# Redesigning a nanobody against Saci_1285

The target was the UPF0201 protein Saci_1285 from Sulfolobus acidocaldarius: MTRVIVEAVVKPSEDKDKVINAIRNFFDFDKIREEEHGMEKLLIAESNSLTSLLKLHRLLREQRILDAARKYLMKSIVGSRITFMLNKQVAAIGKLSFIDKEHESPLGPIKVTIDYKDPVIVVDWLTPKTAKGVPLWENAIPPEE

The starting nanobody (VHH) was: QWQLVESGGGLVQAGGSLRLSCTASGFTISKNFFGWYRQTAGNEREWVAFILFDGDTQYADSVKGRFTISRDNAKNTVYLQMNSLKPEDTAVYYCAALVMKGAFLKTYWGQGTPVTVSS

Folding the sequences together gives this model.
Amino acid sequence: MTRVIVEAVVKPSEDKDKVINAIRNFFDFDKIREEEHGMEKLLIAESNSLTSLLKLHRLLREQRILDAARKYLMKSIVGSRITFMLNKQVAAIGKLSFIDKEHESPLGPIKVTIDYKDPVIVVDWLTPKTAKGVPLWENAIPPEE
Amino acid sequence: QWQLVESGGGLVQAGGSLRLSCTASGFTISKNFFGWYRQTAGNEREWVAFILFDGDTQYADSVKGRFTISRDNAKNTVYLQMNSLKPEDTAVYYCAALVMKGAFLKTYWGQGTPVTVSS
Repeated sequence: MTRVIVEAVVKPSEDKDKVINAIRNFFDFDKIREEEHGMEKLLIAESNSLTSLLKLHRLLREQRILDAARKYLMKSIVGSRITFMLNKQVAAIGKLSFIDKEHESPLGPIKVTIDYKDPVIVVDWLTPKTAKGVPLWENAIPPEE
Repeated sequence: QWQLVESGGGLVQAGGSLRLSCTASGFTISKNFFGWYRQTAGNEREWVAFILFDGDTQYADSVKGRFTISRDNAKNTVYLQMNSLKPEDTAVYYCAALVMKGAFLKTYWGQGTPVTVSS
């Protein structure tokens, strides 16, 4: 079953609406909820459609980071799941930067989980291989499951 | 070649103020993220403050309301105004430039400036 989940912590010093906006800069979620985790809140945004990632798809091309993002996303596949992290501060200004370790984003990362039966198809859609900066293919959005 | 030079550290009494400066060369401060970190012996560097591309600022909980990060684009300099200093603020303070390198950020560090807050 196709599912996209985006999670981000809201630290006590942060404005919740700014964190929501950082998520919305790349993810068109259908619903969002909060969980209280001590003095922090966890925002959980979700969608059942890969159309929620069309902004991410566009930003990957605009920033010309397809090859580097592909390497990272391919390594992030476990079973039918892709899990990766984005820098929250960079997302807040409408740009993408991947992170490997949570502490690289001092106020916590934005964590993205994509569930799809064959996740390689999703990676091929988001991040085609390139030659001289030009995608070698442009697949249609993968069929929903 | 890039360089980040911090200055303004020193010894100050609790409740006092200091202003740290970080002058950048090889970086344009209006086109990169800049921040301050601090480090005590035997511990990892702790994030203190960021100033983003758009001039928006963020602070660690422990310093919010007491510290202010700012920049002067003409001087290519980032500042940290530290007010109401506490002994717990004693550390070596590092300026950091966070530069987008492809799909990731790369952090460039200054040499650090020591701050001691006596009780």

The site combined target helix residues, including Ile65, Tyr72, Gln89, Val90 and Ile93, with target loops around Ser13, Phe98 and Leu107. The nanobody met it with all three variable loops (CDR1, CDR2 and CDR3) and part of its framework. Numbering runs sequentially along each chain, and residues belong to the binder unless labelled as the target's.

Binding was never measured; every structure and outcome here came from computational prediction. Each design was made from, and compared with, the best so far, called the incumbent.

## 1. G102N and F104Q

The CDR3 swaps G102N and F104Q were predicted to weaken binding. Phe104 had rested against target Tyr72, Phe98 and Ile99, whereas Gln104 kept only target Tyr72, adding a hydrogen bond to it. Asn102 merely grazed the surface. A polar amide may have been a poor substitute for a ring on this hydrophobic patch.

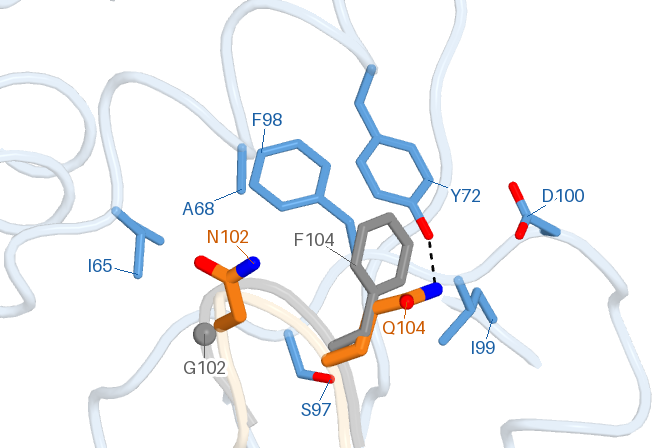
G102N and F104Q near target Ile65, Tyr72 and Phe98, with old side chains gray, new ones orange and target residues blue. These views use one predicted model apiece and draw its polar contacts as dashes; some don't hold up in repeat predictions, and the text doesn't count them.

## 2. F104Y

F104Y came out level in the prediction, so the incumbent stayed. Tyr104 only brushed target Ser97 and Phe98, and Ala103 stopped packing against target Phe98. These thinner contacts did not explain the unchanged outcome.

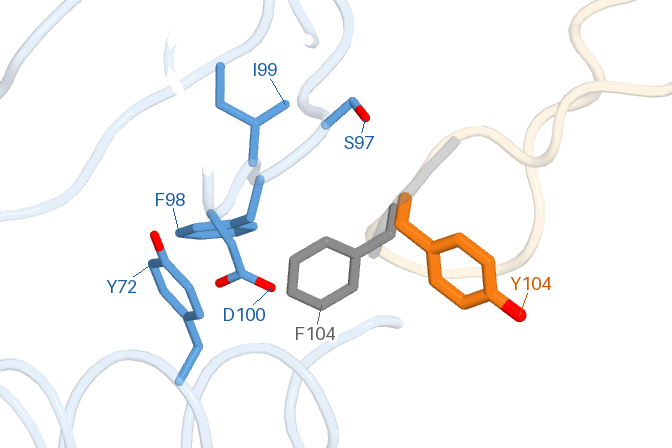
F104Y beside target Tyr72, Ser97, Phe98 and Ile99.

## 3. F50V and Q58F

Together, F50V and Q58F in CDR2 were expected to reduce affinity. Phe50 had spanned target Gln89 and Pro106, but the shorter valine made no lasting contact. Phe58 lay against target Glu14 and Leu107, without glutamine's hydrogen bond to target Gln89. Either loss could have been responsible.

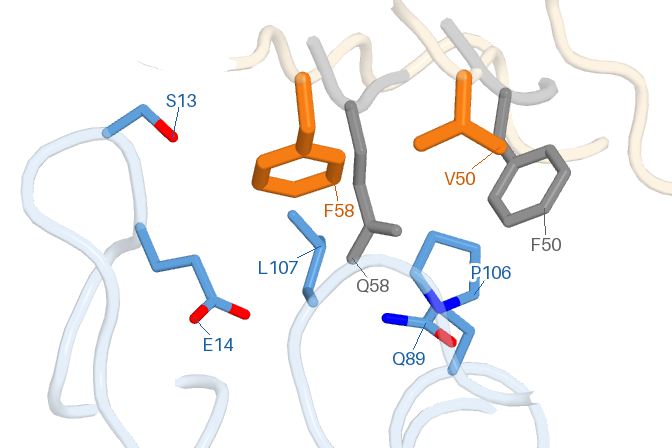
F50V and Q58F with target Glu14, Gln89, Pro106 and Leu107.

## 4. F33Q and A103F

The design carrying F33Q and A103F came out behind in the prediction. In CDR1, Gln33 retained target Gln89 but gave up the hydrophobic target residues Val90 and Ile93. Phe103 kept alanine's contacts and added target Ala69 and Tyr72, while Trp47 and Phe50 each lost packing. Extra contact in one place apparently failed to offset losses elsewhere.

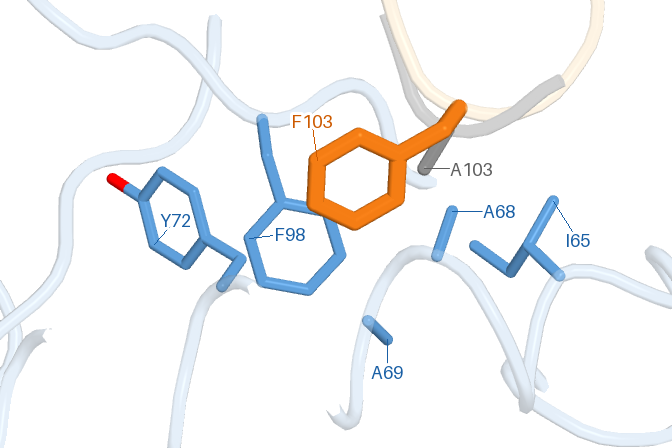
A103F among target Ile65, Ala68, Ala69, Tyr72 and Phe98.

## 5. L52K

On its own, L52K in CDR2 was predicted to weaken binding. Lys52 still touched target Gln89 and also reached target Ile93, but Asp56 lost its salt bridge to target Lys18, and Phe50 and Gln58 lost packing. The added positive charge may have disturbed that ion pair.

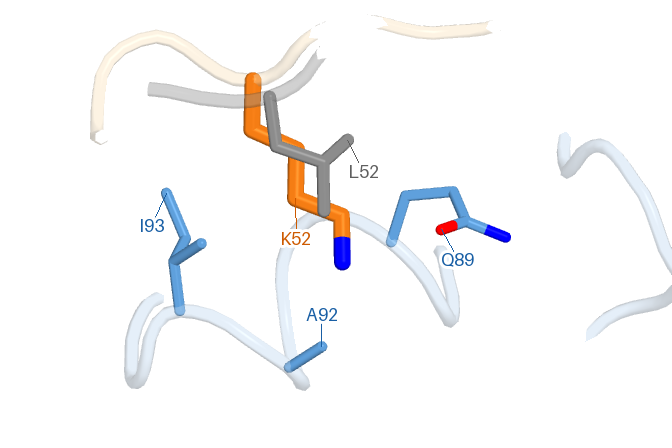
L52K beside target Gln89, Ala92 and Ile93.

## 6. A103L and L105Y

A large drop in affinity was expected from A103L with L105Y. Ala103 and Leu105 had fastened CDR3 through backbone hydrogen bonds to target Phe98 and Ser97, respectively. The new design could not be placed reliably on the target, so crowding by the larger side chains remained a conjecture.

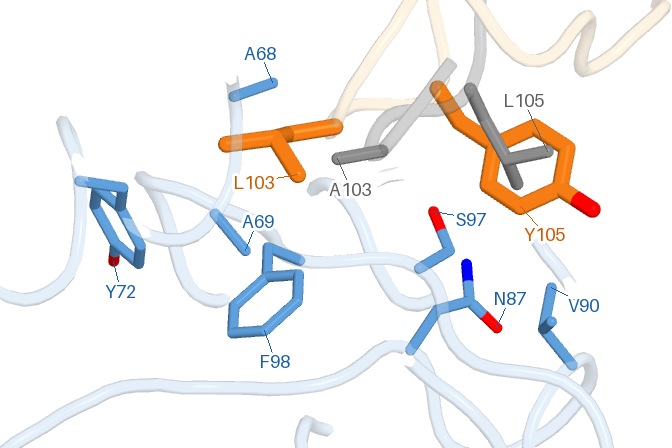
A103L and L105Y with target Ala68, Val90, Ser97 and Phe98.

## 7. M100L

M100L in CDR3 was predicted to strengthen binding, and this design became the incumbent. Met100 had lain against target Val90 and Lys95; Leu100 lay against target Lys95 and Ser97. The branched, less flexible leucine may have fitted this loop better, even though Phe104 lost touch with target Ile99.

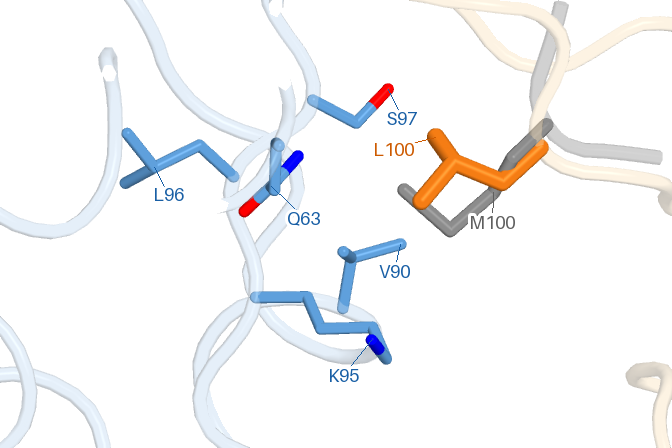
M100L near target Val90, Lys95 and Ser97.

## 8. F33I and F104Y

Combining F33I with F104Y left predicted affinity about the same, and the pair was not adopted. Ile33 held target Gln89 and Ile93 but released target Val90. Tyr104 met target Tyr72 and Phe98, as phenylalanine had. Preserving hydrophobic and aromatic character probably made these swaps tolerable.

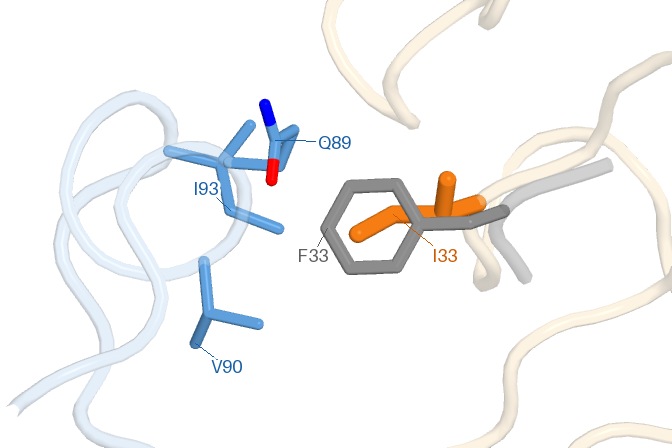
F33I facing target Gln89, Val90 and Ile93.

## 9. F33I, L98G and F104Y

With F33I, L98G and F104Y, the design fell behind in the prediction. Ile33 and Tyr104 kept the partners of the residues they replaced. Only L98G distinguished this design from the previous one, which implicated it, although neither Leu98 nor Gly98 steadily contacted the target. Glycine may have loosened CDR3 by removing internal support.

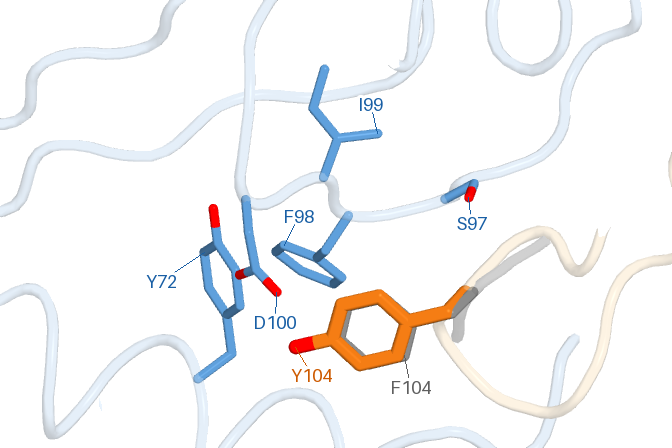
F104Y with target Tyr72, Phe98 and Ile99.

## 10. F104Y

Tried alone on the Leu100 incumbent, F104Y made no appreciable difference to predicted binding and was set aside. Either ring lay against target Tyr72 and Phe98, suggesting that the ring mattered and the hydroxyl added little.

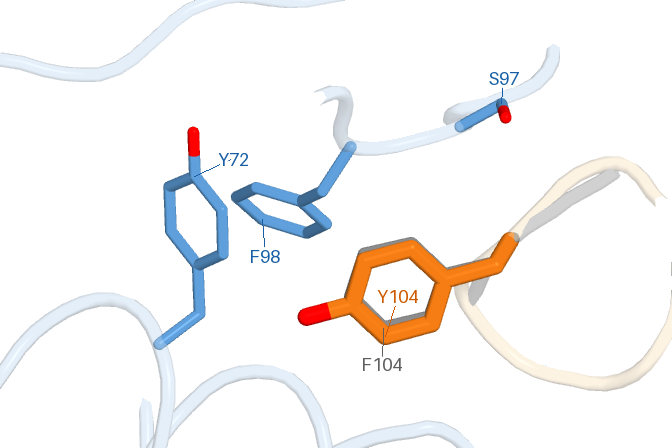
F104Y next to target Tyr72, Ser97 and Phe98.

## 11. F50N and F104V

F50N and F104V were jointly expected to reduce affinity. Asn50 offered a hydrogen bond to target Gln89 in place of packing across target Gln89 and Pro106. Val104 scarcely reached target Tyr72 and Phe98, and framework Asp61 lost its hydrogen bonds to target Ser13. Small side chains seemed unable to cover the surfaces that the rings had occupied.

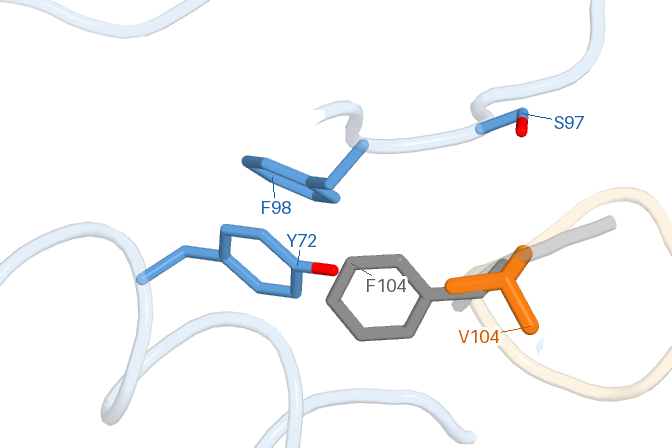
F104V beside target Tyr72, Ser97 and Phe98.

## 12. F33I and D54N

The pairing of F33I and D54N came out ahead in the prediction, and both swaps entered the incumbent. Ile33 kept only target Gln89, while Asn54 in CDR2 brushed target Ala92 and Ile93, where aspartate had made no stable contact. Removing a charge beside hydrophobic residues may have helped, but D54N was never tested alone.

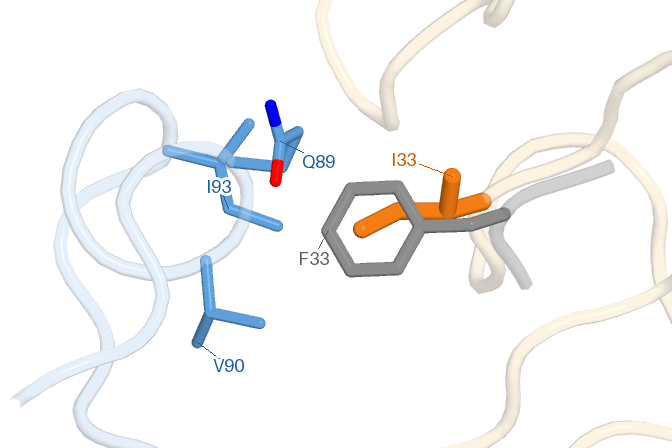
F33I with target Gln89, Val90 and Ile93.

## 13. N32L, F34M and T107Y

N32L, F34M and T107Y probably weakened predicted binding, and the incumbent stood. CDR1 positions 32 and 34 had no persistent target contact before or after, and Tyr107 in CDR3 only skimmed target Glu104 and Pro106. The contacts offered no clear explanation.

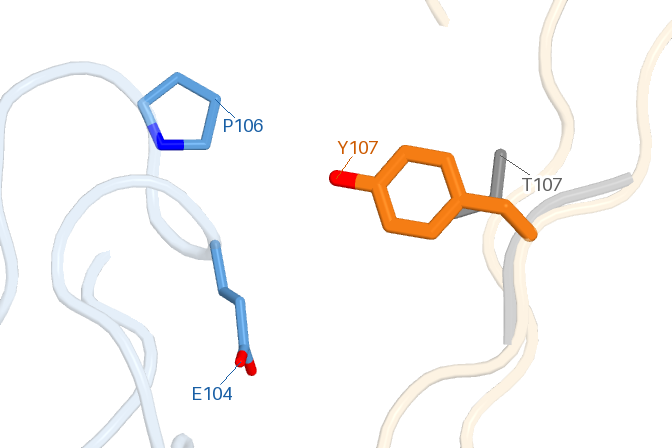
T107Y near target Glu104 and Pro106.

## 14. Q58N

The single swap Q58N was expected to reduce affinity. Gln58 had touched target Gln89 and Leu107, hydrogen bonding to the former. Asn58 kept only target Leu107, presumably because its amide, on a side chain one methylene shorter, could not reach as far.

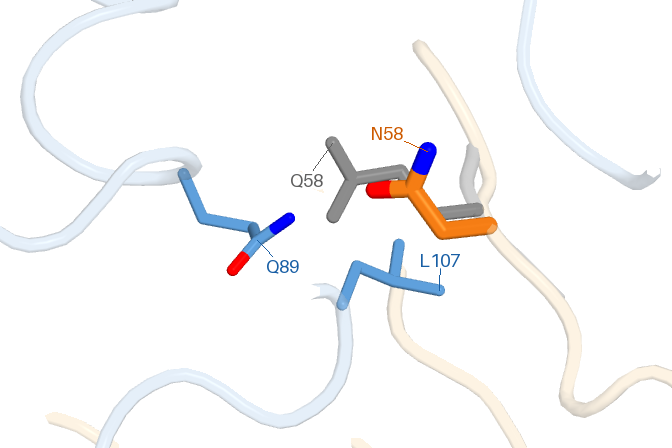
Q58N with target Gln89 and Leu107.

## 15. Q58L and L100M

Q58L with the reversion L100M came out far behind in the prediction. Leu58 retained target Leu107 but had no polar group to bond with target Gln89, which also lost its packing with Ile33 and Phe50. Met100 moved back from target Ser97 to target Val90. Both swaps may have contributed.

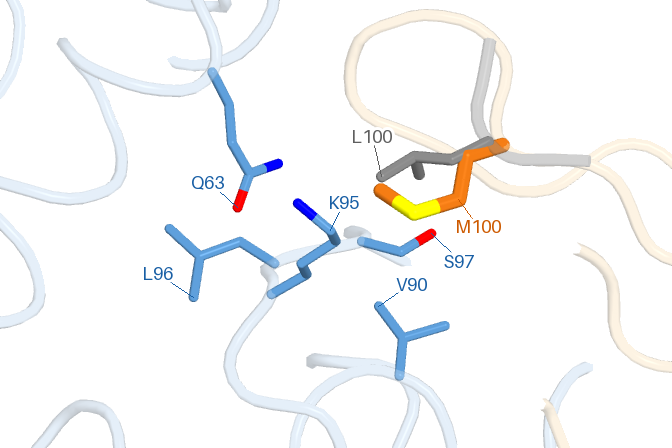
L100M near target Val90, Lys95 and Ser97.

## 16. N32L, F53P and Q58N

Together, N32L, F53P and Q58N were expected to enhance affinity, and all three were carried forward. Leu32 made no stable target contact, Pro53 kept target Ile93 but left target Lys95, and Asn58 again lacked the bond to target Gln89. Elsewhere, Ile33 gained packing with target Val90, and Asp56 with target Lys18.

Since Q58N alone had been unfavorable, one or both companions evidently compensated. Proline may have stiffened CDR2 in a useful shape, though its effect was not isolated.

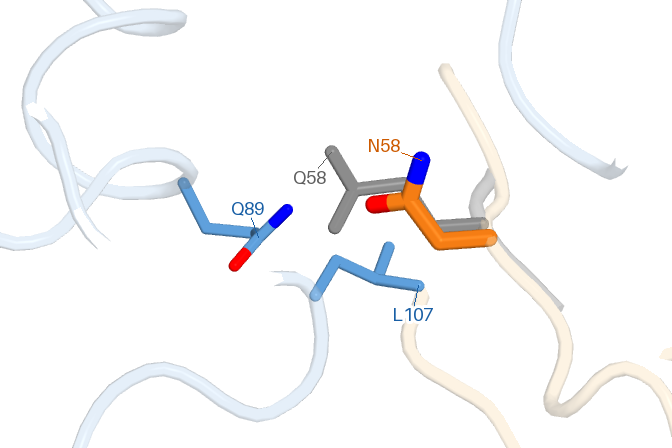
Q58N beside target Gln89 and Leu107.

## 17. F50V, P53F and N58E

F50V, P53F and N58E were predicted to weaken binding greatly. The replaced residues had covered target Gln89, Ile93, Pro106 and Leu107. No dependable arrangement of the new complex emerged, so the lost ring, lost proline and added charge were all possible causes.

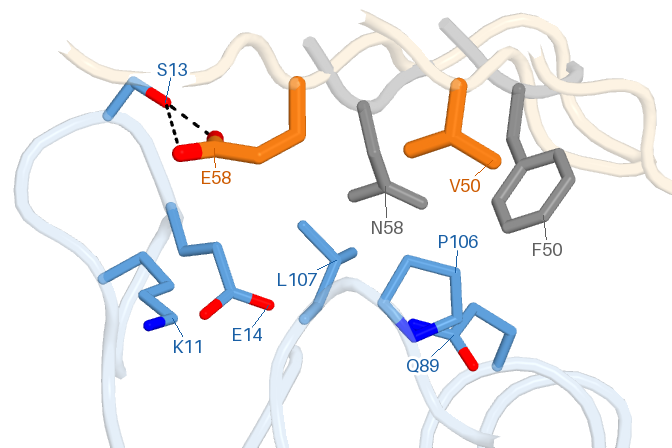
F50V and N58E with target Glu14, Gln89, Pro106 and Leu107.

## The resulting nanobody

Design 16 was the best overall, far ahead of the start in the prediction and with a confidently modelled interface. It carried N32L, F33I, F53P, D54N, Q58N and M100L.

Its sequence was: QWQLVESGGGLVQAGGSLRLSCTASGFTISKLIFGWYRQTAGNEREWVAFILPNGDTNYADSVKGRFTISRDNAKNTVYLQMNSLKPEDTAVYYCAALVLKGAFLKTYWGQGTPVTVSS

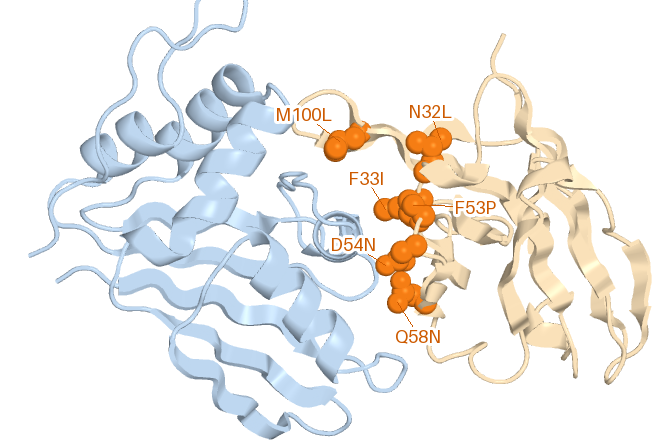
The final complex, with the target pale blue, the binder pale orange and side chains that differ from the start as orange spheres.

## What this target wants from a binder

The predictions favored nonpolar cover around target Gln89, Val90 and Ile93, supplied by Ile33, Phe50, Leu52, Pro53 and Leu105. Trp47 and Phe50 extended that cover to the target loop bearing Pro106 and Leu107. Polar anchors came from Asp56, paired with target Lys18, and from Asp61, Lys64 and the Tyr59 backbone, hydrogen bonded to target Ser13. Position 58 did best with an amide, although asparagine was favored only alongside Leu32 and Pro53.

In CDR3, the predictions favored leucine at 100, an aromatic ring at 104 against target Tyr72 and Phe98, and retention of Ala103 and Leu105 with their backbone hydrogen bonds.

They disfavored lysine at 52 and glycine at 98. Designs that removed the ring at 50 or 104, enlarged Ala103, made position 33 polar, or replaced the amide at 58 also fell behind, but those swaps always came in combination, so each warning is less certain.